An antibody Fv against a bacterial four helix bundle protein

The starting design was an antibody Fv set against a bacterial four helix bundle protein, covering a loop and the neighboring helical surface. All structures and outcomes here were computed rather than measured, so every verdict on binding is a prediction.

Target: MKVYDLEDRLLEYSAEIIRLAERLPKTRTGNHIASQIIRSGTSPRSNHGEAQGAESQKDFIHKMGICLKELRETERWLKLILKVPLLPEKDRRLEFLLKETDELIRIFVSSIKTAKTHL

Starting design: VH: QVQLQESGPELVKPGASVKISCKASGYTFTDDFMSWVKQSNGKSLEWIGIIDPENGETNYNQKFKGKATLTVDQASSTAYMQLNSLTSEDSAVYYCVRADRPRGAFDYWGQGTTLTVSS VL: DIVLTQSPSSIYASLGERVTLTCKASQDIKNFLNWFQQKPGKSPKTLIYRALLLLDGVPSRFSGGGSGQDYSLTISSLEFEDIGIYYCLQLFGRYFTFGGGTRLEIK

Folding the sequences together gives this model.
């Protein structure tokens, strides 16, 4: 029995992205980055769900590739939030998301690699 | 408001069995897992096992296999733990605790059930 | 099994003092760590999940830190209500394990 699986992990990730975005400055720049990171950071969950119903191995790999692309975009937004900065350097949620995004990227890279061996 | 209400204190003889209950309220019982924890001497904590209330699947700490049996009753939103072949080493406080699926957290604890095994 | 080692075993500190507790895991647990508090005669109350994140209703003076094998809980300004025993719990492995606890008392 899995207590905390990848779907749970992606749901929590999506929630924490939204919580982070709600704490960005209510400025033109803050609002823009919030809109972008919400889209890119919540997309991996929905695309992973679509990949579970893929019609072929190639379709699966494609959908998983979309997840990976969105995670890499999210990482770039998080690094920009840190660099400007738009949140304090010691922000716990930002620290969590930077680490978690890196771990999720590694998971999707590994999953895609494995899936390609079954073509 | 999430609440976990355990059954009252138990005084039992060696060799007997006991069944401790944990009634859940304030959330959908089948949405999250239920875990059980033993606390000895008011400090030492050990994880006993976990159950998925939706399908009854369990995972036990190896130390407690054969000692503890976890079950649920969905209709009453109640989790149960039966402890068999009781000895003085089983005297402890037993907690049920909700395992929040998305967060990976033991987030709500019961009040504890004191079990005393004496001759 | 993944072993969690908490230190120190006891802390005596003054009101308003900054207090830091540590929890070391025998392997990388990928921030799947909870911190919880147990006051005398009471059931546990979980404070931190995923090593860093506060549960709702937990005072902001509590913060989690660390990654990999080395984790910490910090109370930025100690209050009288913070007396109790603090435990770490890992939820990474197949079997979940607890630290031995750190007792926090007011001088």
């Amino acid at each position: 029995m899995k207590v905390y699986d990848l779907e749970d992990r992606l749901l929590e990730y999506s929630a924490e992205i939204i919580r982070l975005a709600e704490r960005l400055p209510k400025t033109r720049t803050g609002n823009h980055i919030a809109s972008q990171i919400i889209r890119s950071g919540t997309s991996p969950r929905s695309n992973h769900g679509e990949a579970q119903g893929a019609e072929s191995q190639k379709d699966f790999i494609h959908k998983m590739g979309i997840c990976l692309k969105e995670l890499r975009e999210t990482e770039r937004w998080l690094k920009l939030i840190l660099k400007v900065p738009l949140l304090p350097e010691k922000d716990r949620r930002l620290e969590f998301l930077l680490k978690e995004t890196d771990e999720l990227i590694r998971i999707f890279v590994s999953s895609i690699k494995t899936a390609k061996t079954h073509l | 408001q999430v609440q976990l209400q355990e059954s009252g204190p138990e005084l039992v003889k060696p060799g007997a069995s006991v069944k401790i209950s944990c009634k859940a309220s304030g959330y959908t019982f089948t949405d999250d897992f239920m875990s059980w924890v033993k606390q000895s001497n008011g400090k030492s904590l050990e994880w006993i096992g976990i159950i998925d209330p939706e399908n009854g699947e369990t995972n036990y700490n190896q130390k407690f296999k054969g000692k503890a049996t976890l079950t649920v009753d969905q209709a009453s939103s109640t989790a149960y733990m039966q402890l068999n072949s009781l000895t003085s080493e089983d005297s402890a406080v037993y907690y049920c605790v909700r395992a929040d699926r998305p967060r990976g957290a033991f987030d709500y604890w019961g009040q504890g059930t004191t079990l005393t095994v004496s001759s | 099994d993944i072993v969690l080692t908490q230190s120190p075993s006891s802390i005596y500190a003054s009101l308003g003092e900054r207090v830091t507790l540590t929890c070391k895991a025998s392997q990388d647990i990928k921030n799947f760590l909870n911190w919880f508090q147990q006051k005398p005669g009471k059931s546990p109350k979980t404070l931190i999940y995923r090593a860093l994140l506060l549960l709702d209703g937990v005072p902001s003076r509590f913060s989690g830190g660390g990654s990999g094998q080395d984790y910490s809980l910090t109370i930025s300004s100690l209050e009288f209500e913070d007396i109790g025993i603090y435990y770490c719990l890992q939820l990474f492995g197949r079997y979940f394990t607890f630290g031995g606890g750190t007792r926090l008392e007011i001088k």

Numbering is sequential along each chain, and residues without a VH or VL label belong to the target. VH F33, VH I50 and VH E57, with VL F32 and VL F96, gathered around the target loop from M1 to Y4. CDR-H3 lay along D8, L11 and E12, with a backbone hydrogen bond from VH P102 to Y4. VL Y49 hydrogen-bonded to E12 and E16, CDR-L2 covered target F96, and VL K30 and VL R50 formed salt bridges with E103 and E100, respectively. Each mutant was built on the baseline, the best design so far, and compared with it.

The mutant combining VH R103K and VL N31K was predicted to bind far worse. VH R103 had rested against E12, near the like charge of R19, while VL N31 had only grazed K99. No reliable pose emerged. Lysine may have been a poor stand-in for arginine's broad guanidinium group, or the added charge may have repelled K99.

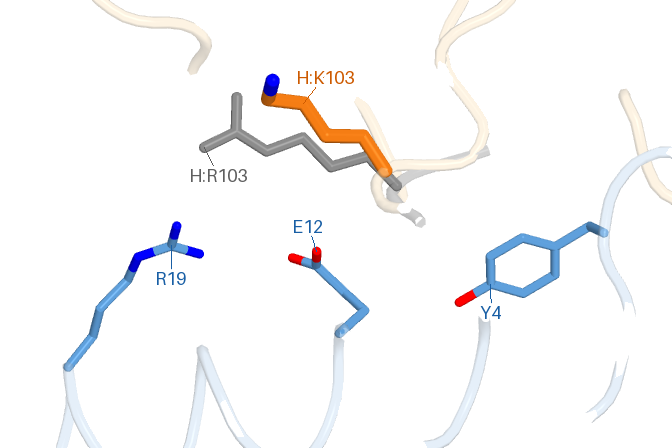
VH R103K is laid onto the baseline pose near target Y4, E12 and R19, with the old side chain gray, the new one orange and target residues blue. Here and below, any dashes link polar atoms that lie close in one sampled model; a bond that most other predictions lack is treated as absent in the text.

VL F96K was predicted to destabilize the complex severely. The phenylalanine had packed against V3, and the mutant could not be placed with confidence. A charged amine was probably a poor partner for that nonpolar side chain.

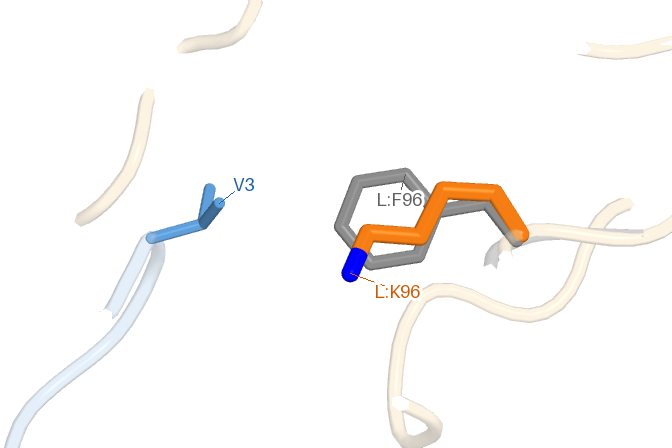
VL F96K is overlaid on the baseline pose beside target V3.

VH G104S brought a predicted gain. Glycine had scarcely reached Y4, whereas serine packed against it. VH F33, VL L91 and VL F96 also gained contact with Y4, although VL F32 lost its contact and the VH P102 hydrogen bond disappeared. A small side chain seemingly helped seat the tyrosine between the two chains. This mutant became the baseline.

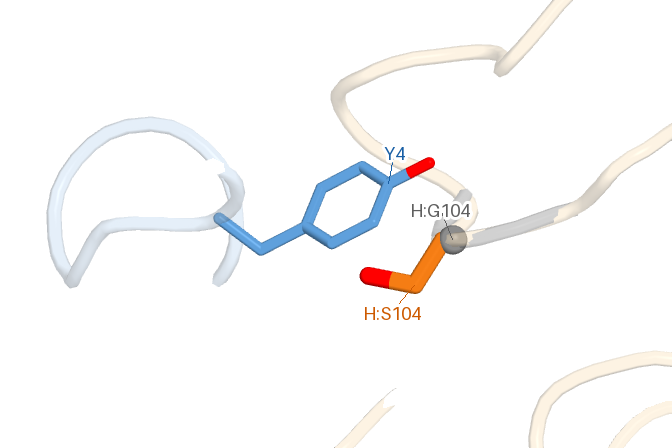
VH G104S is shown with target Y4.

Together, VH D100N and VL Y95L were predicted to stabilize the complex. VH position 100 only brushed Y4 before and after, and VL position 95 had no lasting target contact in either form. Elsewhere, VH N59 gained packing on M1 and a hydrogen bond to its backbone, VH R103 formed a salt bridge with E12, and VH F33 let go of M1 and Y4. Removing a negative charge may have suited this acidic patch, but neither replacement could be credited alone. Both joined the baseline.

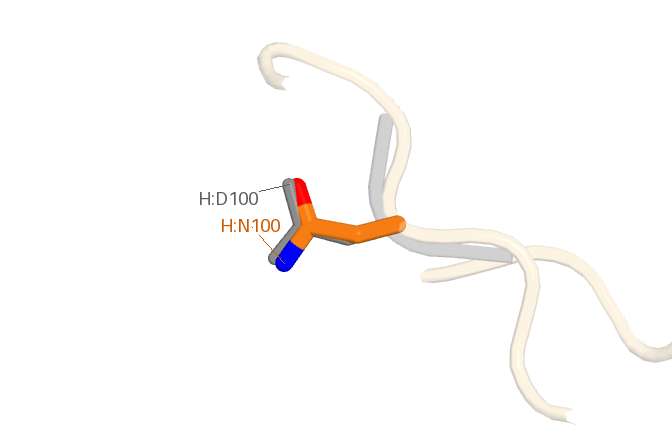
VH D100N is shown, with no target residue near enough to be drawn.

VH R101I produced a large predicted loss. In the baseline, the arginine packed against D8 and formed a salt bridge with it. Isoleucine cannot pair with a carboxylate, which may explain why the mutant had no dependable pose.

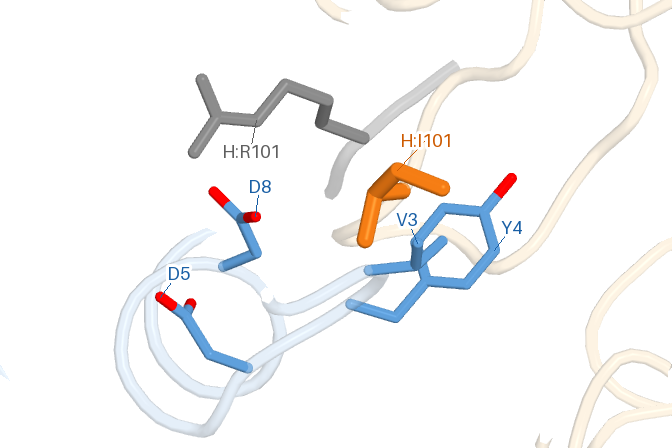
VH R101I is overlaid on the baseline pose near target V3, Y4, D5 and D8.

VL R50W was predicted to be very harmful. Despite lying near the like charge of R9, the arginine had both packed on target F96 and paired with E100. The mutant's pose was uncertain, suggesting that a bulky, neutral ring could not fill this dual role.

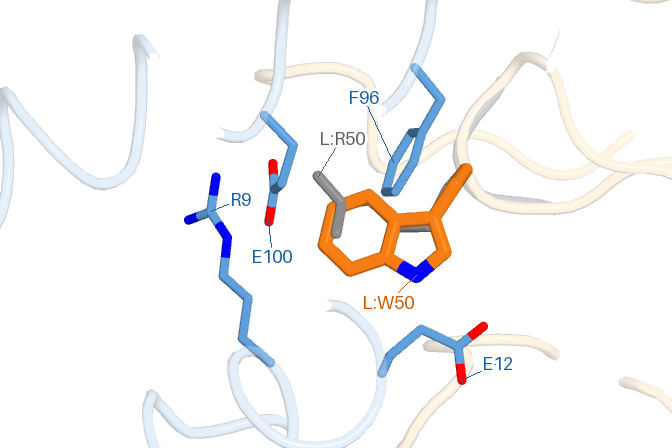
VL R50W is overlaid on the baseline pose among target R9, E12, F96 and E100.

Pairing VL R50W with VL F92Y was predicted to make binding much worse. VL F92 had made no consistent target contact, and no convincing pose was found. The tryptophan alone could account for this, so little was learned about the tyrosine.

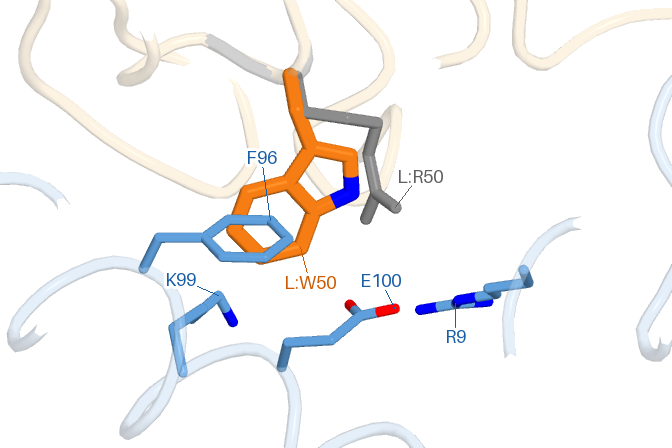
VL R50W is overlaid on the baseline pose near target R9, F96, K99 and E100.

With VH S104K, the antibody was predicted to bind worse. Lysine still packed on Y4, but that tyrosine lost VL F96 while gaining contact with VL F32 and a hydrogen bond from VL R50. The long side chain probably nudged Y4 into a less favorable seat, despite the new contacts.

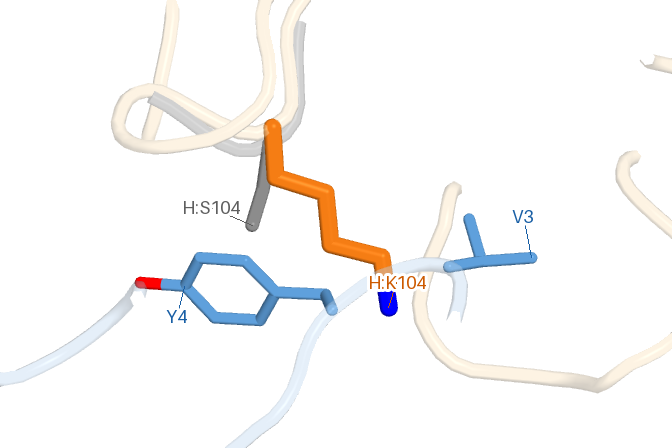
VH S104K is shown with target V3 and Y4.

VL L54F was predicted to be harmless, leaving the outcome about the same. Leucine and phenylalanine both packed on R92, so either hydrophobic shape apparently sufficed. The baseline kept its leucine.

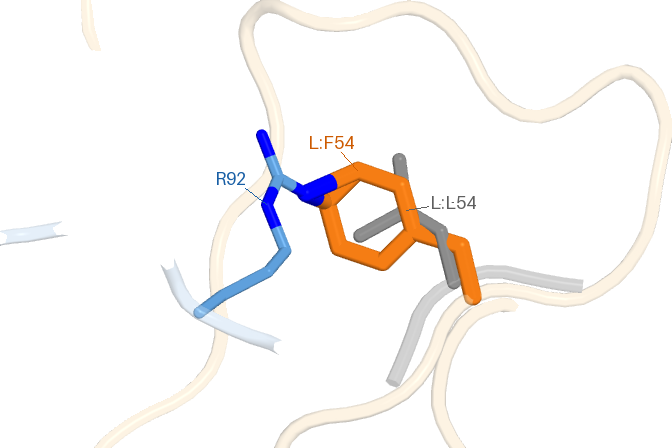
VL L54F is shown beside target R92.

The combination of VL R50W and VL R94N gave a steep predicted loss. VL R94 had no regular partner on the target, and the mutant lacked a trustworthy pose. Removing the arginine that paired with E100 was again a sufficient explanation.

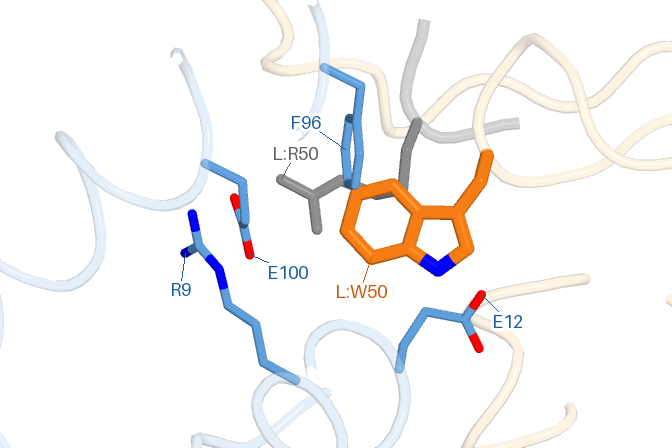
VL R50W is shown with target R9, E12, F96 and E100.

VH E57G with VH R103I was predicted to destabilize the complex greatly. The glutamate had packed on M1, and the arginine had formed a salt bridge with E12. No pose was well supported. Glycine offers little packing surface and isoleucine no charge, so either replacement could have been responsible.

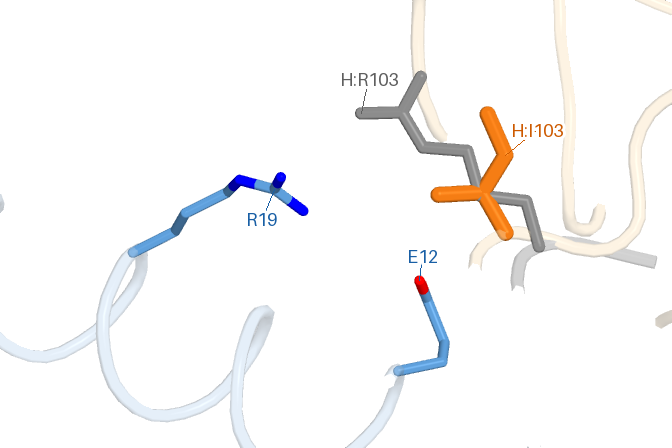
VH R103I is shown near target E12 and R19.

For VH S104M with VL L52K, the prediction was far worse binding. The serine had touched Y4, and the leucine had lain on E95 and target F96. The mutant's placement was unresolved. Methionine may have crowded Y4, or lysine may have spoiled the nonpolar contact with the target's ring.

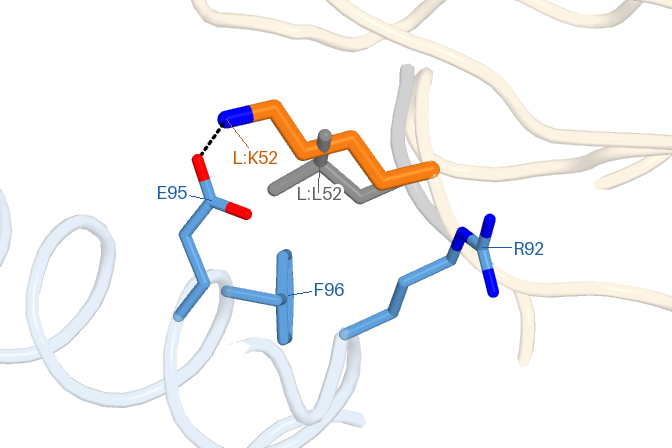
VL L52K is shown with target R92, E95 and F96.

VH P102I and VH S104P were jointly predicted to be very harmful. The original proline had packed on L11 and E12, and the serine on Y4. No firm pose resulted. Because proline restricts the backbone, removing one and adding another may have reshaped CDR-H3.

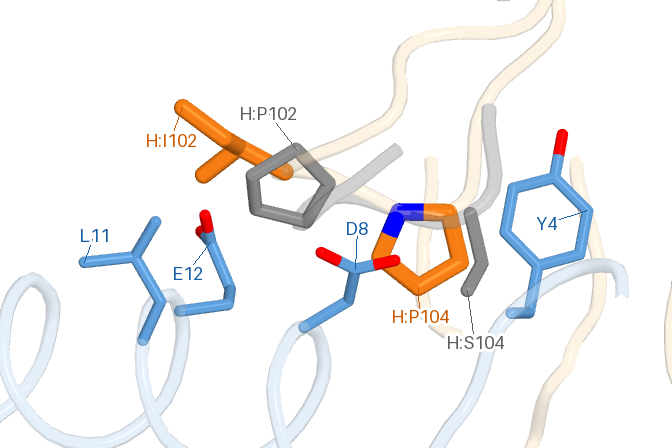
VH P102I and VH S104P are overlaid on the baseline pose near target Y4, D8, L11 and E12.

A large predicted loss followed VH I50P with VL L91F. The proline touched M1 where isoleucine had packed on V3, and the phenylalanine only skimmed Y4 where leucine had packed against it. VH F33 regained M1, but the VH N59 hydrogen bond was lost, as were the contacts of VH S104 and VL F96 with Y4. The pair seemingly loosened the hold on the target loop.

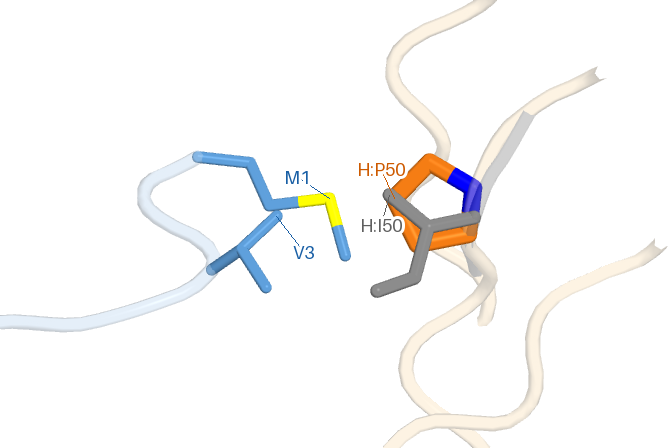
VH I50P is shown with target M1 and V3.

VH N100M was predicted to bind far worse. Asparagine had made only glancing contact with Y4, so direct contacts did not explain the absence of a reliable pose. A short polar residue here may support the shape of CDR-H3.

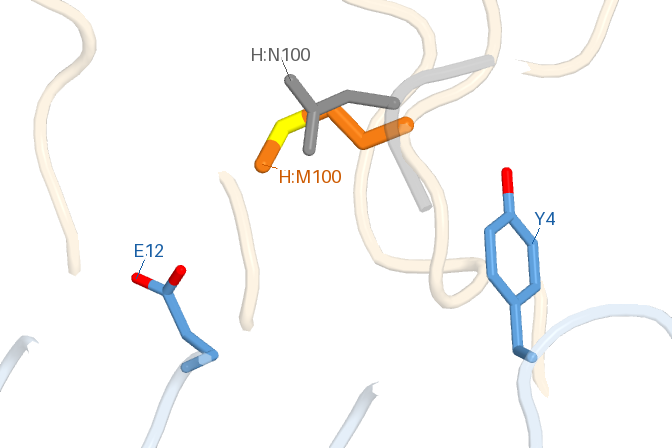
VH N100M is overlaid on the baseline pose near target Y4 and E12.

VL K30I with VL L54Q was predicted to destabilize the complex sharply. Isoleucine still touched E103 but could not keep the lysine's salt bridge, and glutamine lost the leucine's packing on R92. The salt bridge from VH R103 to E12 also vanished. Losing these ion pairs probably mattered, though the two replacements were not separated.

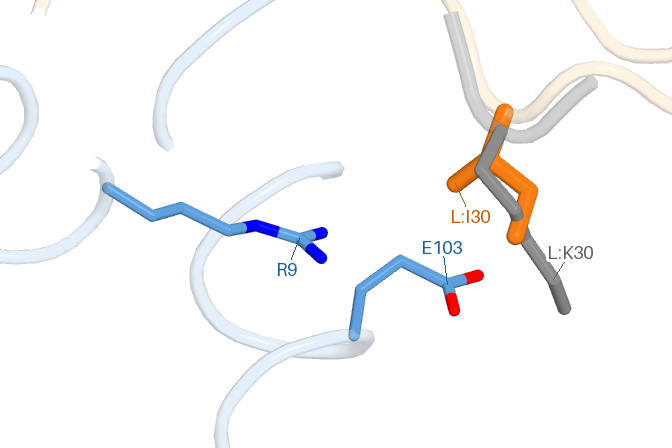
VL K30I is shown with target R9 and E103.

The best design overall carried VH G104S, VH D100N and VL Y95L. It was predicted to bind far better than the start, with moderate confidence in the modelled interface.

Final design: VH: QVQLQESGPELVKPGASVKISCKASGYTFTDDFMSWVKQSNGKSLEWIGIIDPENGETNYNQKFKGKATLTVDQASSTAYMQLNSLTSEDSAVYYCVRANRPRSAFDYWGQGTTLTVSS VL: DIVLTQSPSSIYASLGERVTLTCKASQDIKNFLNWFQQKPGKSPKTLIYRALLLLDGVPSRFSGGGSGQDYSLTISSLEFEDIGIYYCLQLFGRLFTFGGGTRLEIK

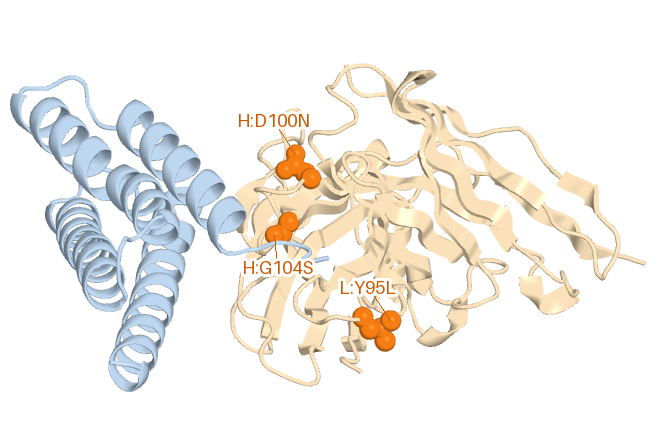
The whole final complex is shown with the target pale blue, the binder pale orange and the side chains that differ from the start as orange spheres.

For this target, the predictions favor positive side chains facing its acidic helical residues. The clearest cases are VH R101 at D8 and VL R50 at E100, while the support for VH R103 at E12 and VL K30 at E103 comes from paired replacements. They also favor a snug, mostly nonpolar cradle for V3 and Y4, with an aromatic at VL F96 and a small side chain at VH S104. The best design kept VH I50 and VL L91 in that cradle, VH P102 on L11, and leucines over target F96. VH position 100 appears to prefer a short polar residue, and VL position 54 accepts leucine or phenylalanine. The predictions argue against trading salt bridges for hydrophobic bulk, placing a charge against V3, crowding Y4 with long side chains and, more tentatively, moving prolines within the contact loops.